Substitutions in a nanobody against a DUF4156 protein

The target is a DUF4156 domain-containing protein from Weeksellaceae: MRYILPFTVLFLASCESSNDKCDCTQQRWERTAEYQGTSQTIVAATPWSGMGTEEPIGSNDCSLDGSLASAGVQTSTVLPNGNTRKEEYEYRITCY

The starting nanobody, numbered sequentially along the chain like the target, is: QVQLVESGGGLVQAEGSLRLSCLVSGDTSSFRGMGWYRQAPGKQREFVARIRNGGRTDYADSVRGRFTISKDNSKKTLYLQMGSLQPEDTAVYYCRLWGSGDYWGQGTQVTVSS

Folding the sequences together gives this model.
């Protein structure tokens, strides 16, 4: 003989409004950096500059804010003194 | 439908200060943030500062510590307080609004003499 216990669970899902969706963009940032020889030691660098306009990305994930979409070196030049000058870039994500 | 009008530009000596204003008119209910860009002759337009809804601010490295962005919602006005100005800050400064559309002002000239 099996007992079936009636169980009534009343879920009042009074969902408090979640935060609004974020509109995330990316923007190219650039600098010029000089490295000692071929090492990773920076001898001099310009400030990073945000170039052009922000472009929408296909994500509304607010946790992406402040992260990089991509980064790299546009050009790399060996200078007469043996140091290396790099034109560097980052695509930085901002979420609104 | 939304209009942005910059003012407060002018000629100032190096190390001087200037305050830019951006008057926003129209329906702003959908915007997420406001900010400033600048463009010097022969250069690409570059980011200067922004203030997001909720008050978070971001600055370009070259202006951090010298410029302060703020807004007055009752006056629908965005401000850029510029201090310790240098000749490299010479540019046309544009107000921008991020939201469901992309809006720009016509720009205001800032000229910093050495």

None of these binders has been made or tested, so every structure and binding effect is a prediction.

1. What does R to E at position 96 do to the starting nanobody, our first baseline? Result: It is predicted to be very harmful. The binder's R96, in CDR3, forms a salt bridge with E54 in a target loop, whereas the glutamate version has no reliable pose. Losing that charge pair may matter in this particular sequence.

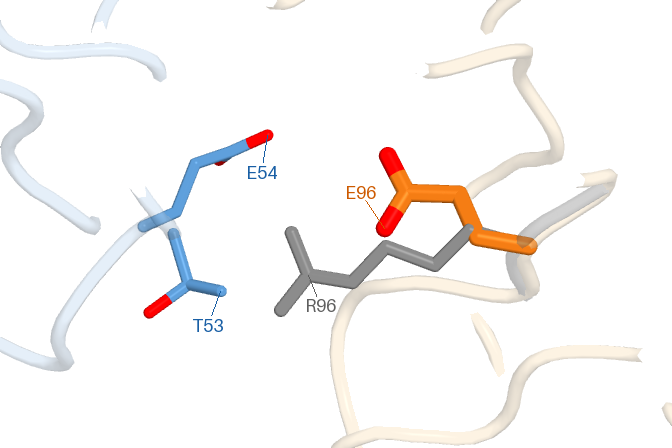
R to E at binder position 96, overlaid on the baseline pose near target T53 and E54, with the old side chain gray, the new one orange and target residues blue. Each close-up shows one of several predicted models, with close polar atoms joined by dashes; the discussion ignores those that don't recur across predictions.

2. How does R to M at position 52 fare? Result: The modelled interface deteriorates sharply. This CDR2 arginine pairs with target D65, hydrogen bonds to the backbone of C95 and rests against Y96. Methionine is long but uncharged, and losing the polar contacts may be why no convincing complex emerges.

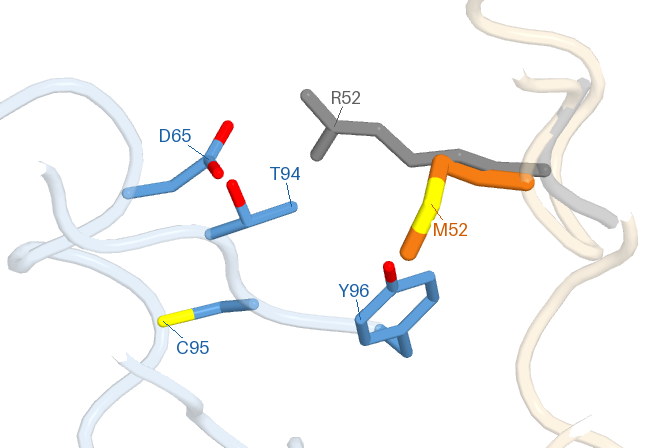
R to M at position 52, overlaid on the baseline pose beside target D65, C95 and Y96.

3. What about R to K at positions 32 and 52, with W to L at position 98? Result: The combination is predicted to impair binding. R32 in CDR1 pairs with target D23, R52 pairs with D65, and both join CDR3's W98 around target Y96. The lysines preserve charge, but the pose becomes uncertain and no single substitution can be blamed.

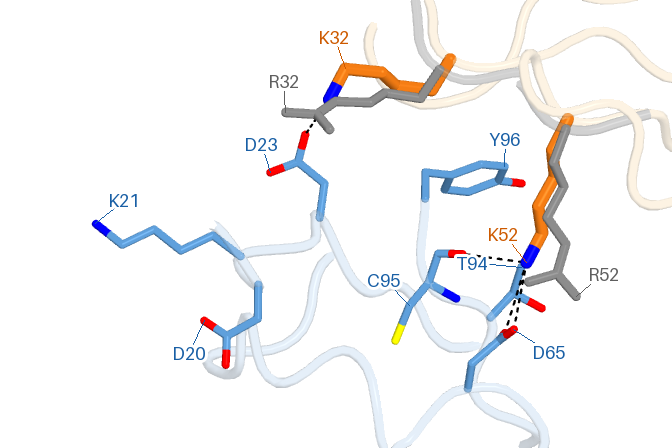
R to K at positions 32 and 52, with target D23, D65 and Y96.

4. What follows from G to R at position 33, R to H at position 50 and R to V at position 52? Result: Together they are predicted to be severely damaging, and the binder cannot be placed reliably. CDR2 loses the arginines that pair with target E54 and D65, while CDR1 gains a bulky residue where glycine only grazed target Y96. Either lost charge or crowding could contribute.

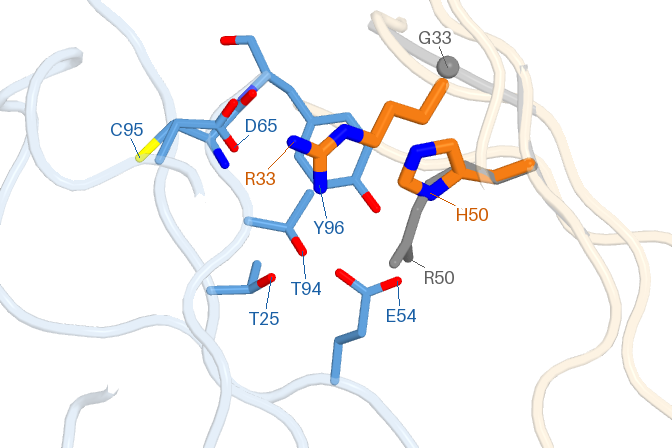
G to R at position 33 and R to H at position 50, overlaid on the baseline pose near target E54 and Y96.

5. How do R to L at position 32, R to T at position 52 and R to K at position 56 work together? Result: They are predicted to impair binding greatly. The original arginines bridge to target D23 (from R32) and D65 (from R52 and R56). Only one of those three positive charges remains, which may explain the lack of a dependable pose.

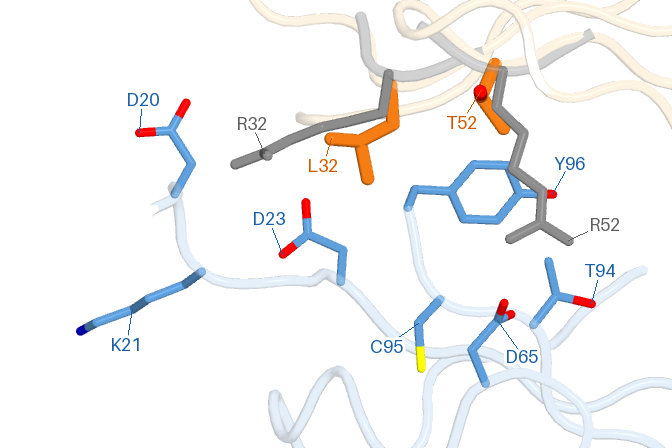
R to L at position 32 and R to T at position 52, overlaid on the baseline pose near target D23 and D65.

6. What happens with R to Y at position 96? Result: The modelled interface deteriorates badly, leaving no trustworthy pose. Tyrosine cannot form the salt bridge to target E54. Since it is neutral, charge repulsion cannot account for both this outcome and design 1, and the starting sequence seems to rely on the arginine itself.

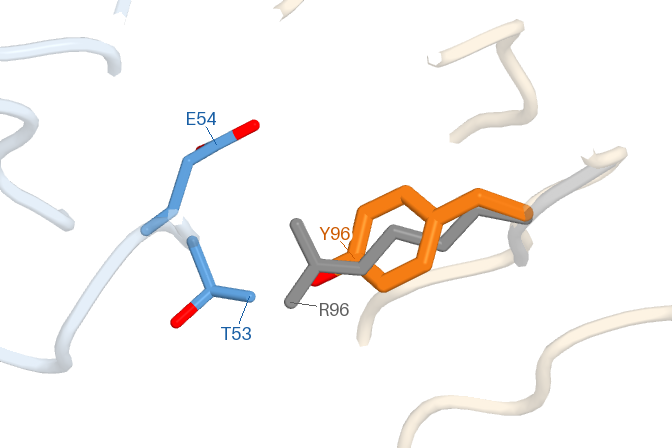
R to Y at position 96, overlaid on the baseline pose near target T53 and E54.

7. What is the effect of G to A at position 33? Result: It is predicted to be highly advantageous, and this design becomes the baseline. Glycine hardly reaches target Y96, while alanine packs against it, so the added methyl group probably fills a small gap. Elsewhere, binder R96 gains contact with target T53, and framework D61 loses its contact with P47 and its hydrogen bond to the W48 backbone.

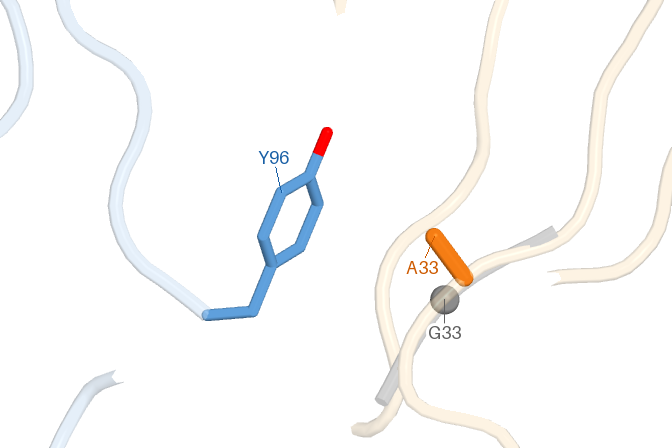
G to A at position 33, next to target Y96.

8. Where does R to G at position 50 lead? Result: This substitution is predicted to be very harmful. R50 forms a salt bridge with target E54 and both packs against and hydrogen bonds to T94 and Y96, linking a loop to a strand. Glycine has no side chain for any of this, a likely reason the model finds no credible pose.

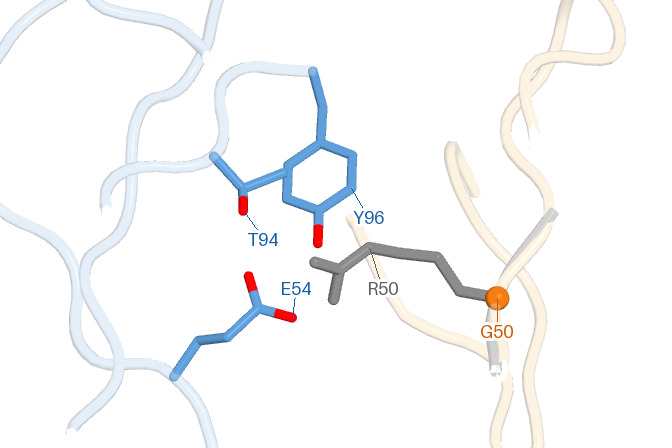
R to G at position 50, overlaid on the baseline pose with target E54, T94 and Y96.

9. How does W to M at position 98 compare? Result: It is predicted to impair binding. Methionine still lies against target Y96 but gives up tryptophan's hydrogen bonds to E54 and Y96. A new hydrogen bond from binder R32 to the backbone of target Y96 apparently does not compensate in this sequence.

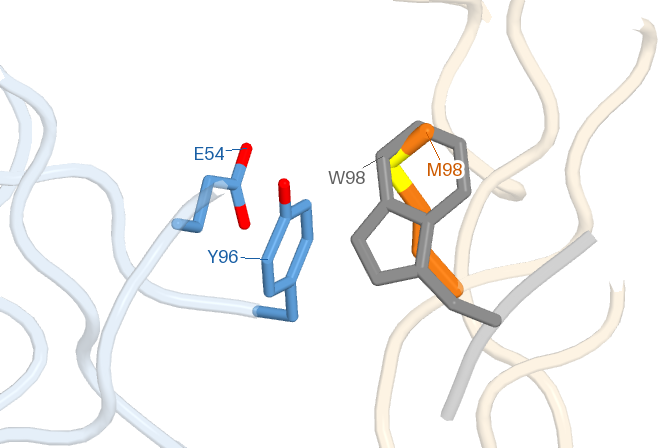
W to M at position 98, with target E54 and Y96.

10. What does Y to Q at position 59 change? Result: It is predicted to be harmless, with no clear gain, so the baseline stays. This CDR2 tyrosine only brushes target W29, and glutamine makes no lasting contact. There seems to be little to lose here.

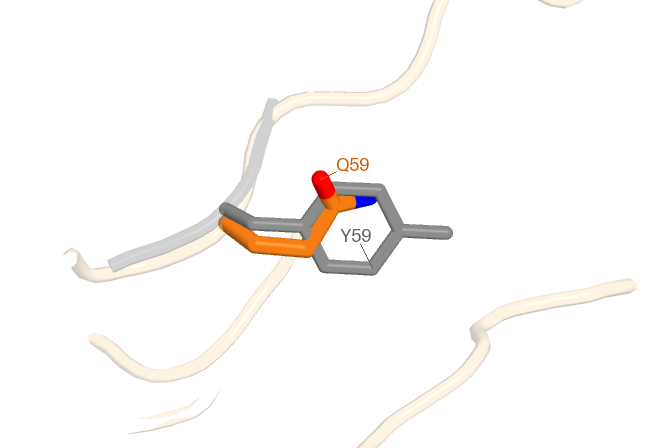
Y to Q at binder position 59.

11. What comes of S to D at position 30, R to K at position 32 and W to L at position 98? Result: The modelled interface improves, and all three carry forward into the baseline. Position 30 in CDR1 has no steady target contact before or after. K32 keeps the salt bridge to target D23 and the packing against Y96, while L98 keeps tryptophan's packing against Y96 without its hydrogen bonds. Binder D61 regains target P47, but binder E46, R50 and R96 lose contacts with S49, T94 and T53, respectively. These contacts do not explain the gain, and no one substitution can take the credit.

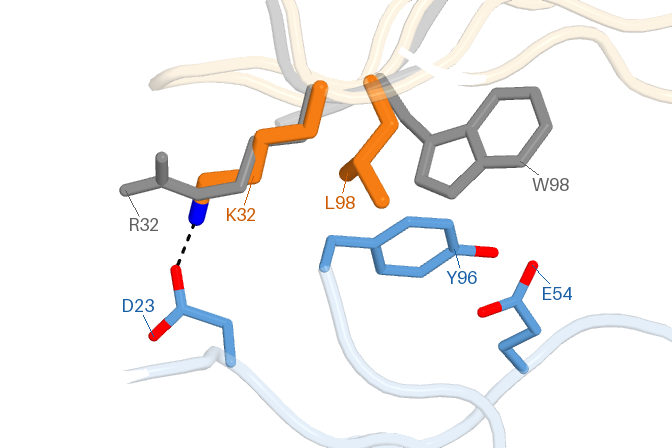
R to K at position 32 and W to L at position 98, with target D23, E54 and Y96.

12. What about K to R at position 32, R to K at position 52 and N to R at position 53? Result: The set is predicted to be strongly damaging. The salt bridges to target D23 and D65 survive, and R53 in CDR2 finds no stable partner. K52 exchanges packing against target Y96 for a hydrogen bond to the C95 backbone. In the framework, E46 gains contacts with target S49 and M51, while Q44 loses M51 and W104 loses T53. This reshuffling offers no clear cause for so large a decline.

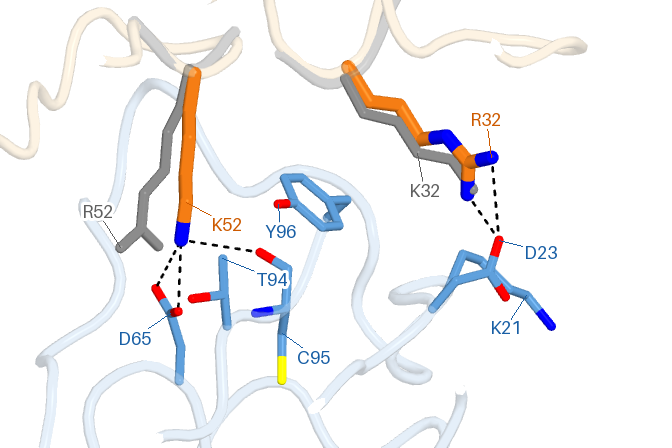
K to R at position 32 and R to K at position 52 near target D23, D65 and Y96, with the earlier binder overlaid on the new pose.

13. What does R to K at position 52 do alone? Result: It is predicted to impair binding severely, so it could account for much of design 12's decline. Lysine still pairs with target D65 and touches Y96, and it adds a hydrogen bond to the C95 backbone. Binder E46 gains a hydrogen bond to target S49, while Q44 and W104 lose packing against G52 and T53. The local contacts do not explain the drop, but arginine's broad, flat tip may position the binder in a way lysine cannot.

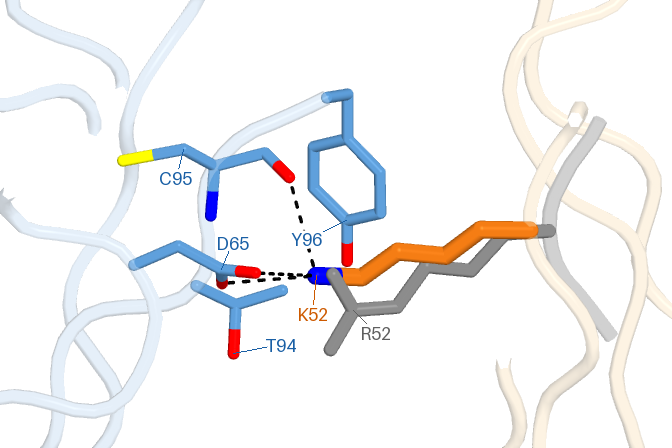
R to K at position 52, with target D65, T94, C95 and Y96.

14. How does R to F at position 50 turn out? Result: The modelled interface deteriorates greatly, and no pose is well supported. Phenylalanine could in principle pack against target Y96, but it can neither hydrogen bond to it nor pair with E54. Together with design 8, this suggests that the site needs arginine's polar chemistry and that bulk is not enough.

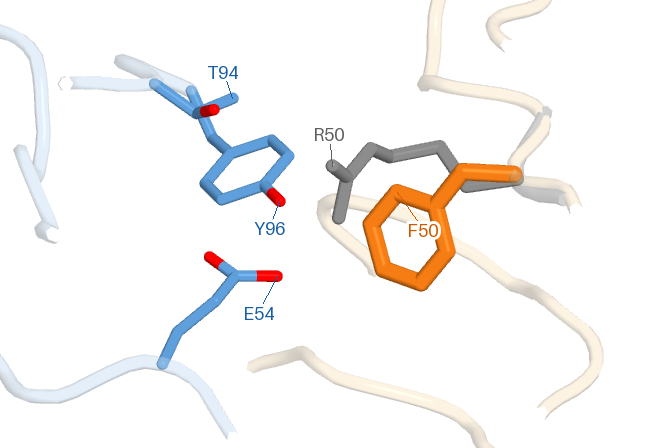
R to F at position 50, overlaid on the baseline pose with target E54, T94 and Y96.

15. What is the outcome of A to G at position 33, R to I at position 50 and R to K at position 56? Result: The trio is predicted to be very harmful, with no reliable placement on the target. It removes the methyl group against target Y96 and R50's charge beside E54, and it alters a partner of D65. Designs 7, 8 and 14 make the first two plausible causes, while the lysine's effect is unknown.

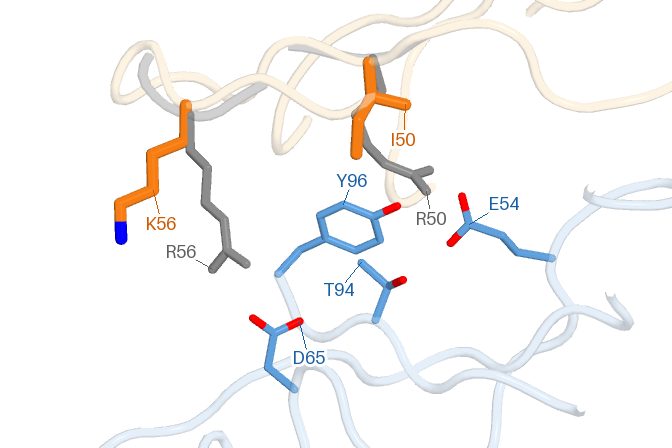
R to I at position 50 and R to K at position 56, overlaid on the baseline pose near target E54, D65 and Y96.

16. What happens with K to R at position 32, R to H at position 56 and L to N at position 98? Result: This design is predicted to impair binding heavily, and its pose is unresolved. Arginine at 32 has paired with target D23 before, so suspicion falls on the others. Histidine is a shorter, mostly neutral partner for target D65, and asparagine offers less nonpolar surface to Y96.

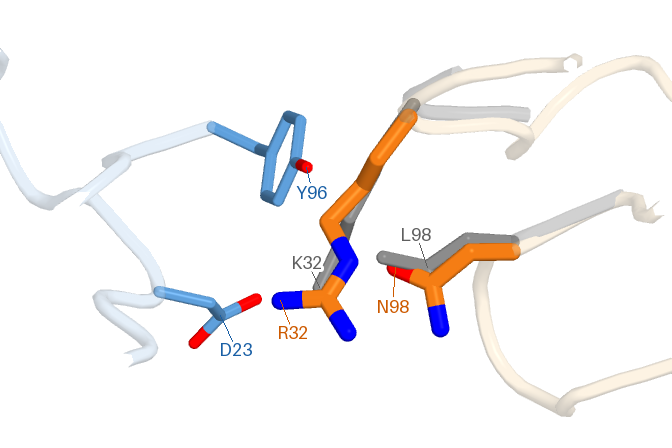
K to R at position 32 and L to N at position 98, overlaid on the baseline pose near target D23 and Y96.

17. How do K to A at position 32, R to F at position 52 and L to K at position 98 fare? Result: They are predicted to be highly damaging, and the binder adopts a different pose. A32 touches target T94 in place of D23 and Y96, F52 lies against E54 and Y96, and K98 takes over pairing with D65 while touching T94 and Y96. The new contacts apparently do not replace the original arrangement of salt bridges.

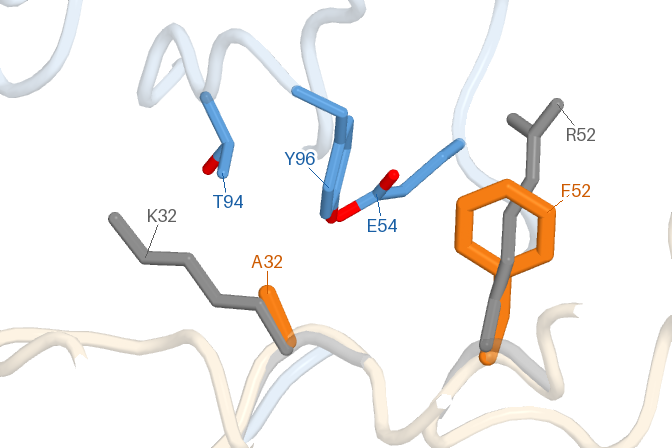
K to A at position 32 and R to F at position 52 near target E54, T94 and Y96, with the earlier binder overlaid on the new pose.

18. What does R to S at position 56 do? Result: The modelled interface deteriorates markedly. This CDR2 arginine forms a salt bridge with target D65, whereas the short, neutral serine holds no steady contact. D65 therefore appears to favor having R56 as well as R52 beside it.

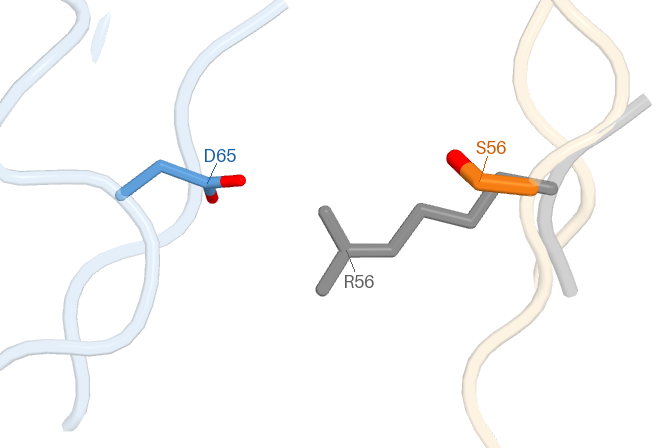
R to S at position 56, near target D65.

19. What does R to E at position 96 do in the current baseline? Result: It is predicted to be helpful, and it is kept. The salt bridge with target E54 gives way to two negative charges close together, which is normally unfavorable, so the contacts do not explain the gain. The same substitution was predicted to be very harmful in design 1. Its effect seems to depend on the intervening changes at positions 30, 32, 33 and 98.

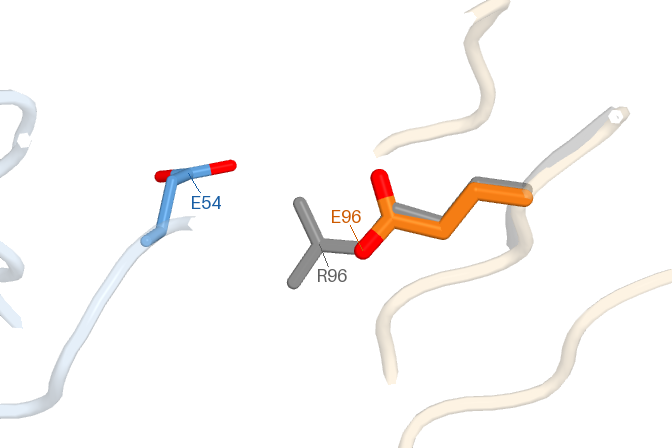
R to E at binder position 96, beside target E54.

Design 19 is the best overall, with a confidently modelled interface and a large predicted improvement over the start. It carries S to D at position 30, R to K at 32, G to A at 33, R to E at 96 and W to L at 98.

Its sequence is: QVQLVESGGGLVQAEGSLRLSCLVSGDTSDFKAMGWYRQAPGKQREFVARIRNGGRTDYADSVRGRFTISKDNSKKTLYLQMGSLQPEDTAVYYCELLGSGDYWGQGTQVTVSS

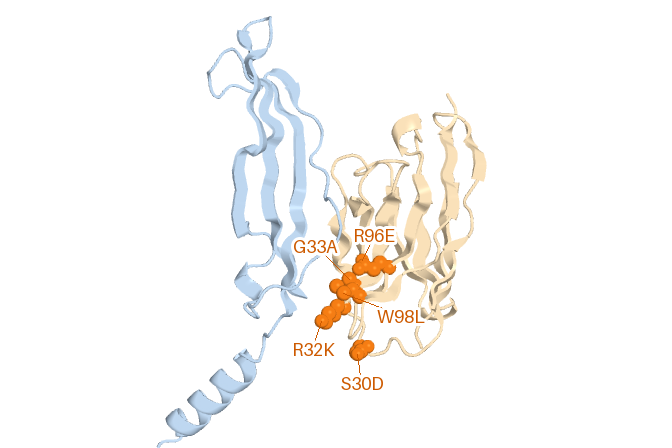
The final complex, with the target pale blue, the binder pale orange and the side chains that differ from the start as orange spheres.

Against this target, the predictions favor three CDR2 arginines: R50 facing target E54, and R52 and R56 facing D65. They also favor close packing around target Y96, with alanine at binder position 33. Lysine at 32, which pairs with target D23, and leucine at 98 complete that cluster, although they were favorable only as part of a group.

The binder's framework supplies the rest of the modelled interface. Y37, Q44, R45, F47, D61, S62 and W104 lie along the target loop from P47 to T53, with R45 and F47 making backbone hydrogen bonds and F47 also touching W29. None was substituted, so their side-chain preferences remain open.

The predictions argue against removing charge at positions 50, 52 or 56, and against even lysine at 52. Position 59 accepts glutamine. Position 96 is best judged in context, since glutamate is disfavored in the starting sequence and favored in the final one.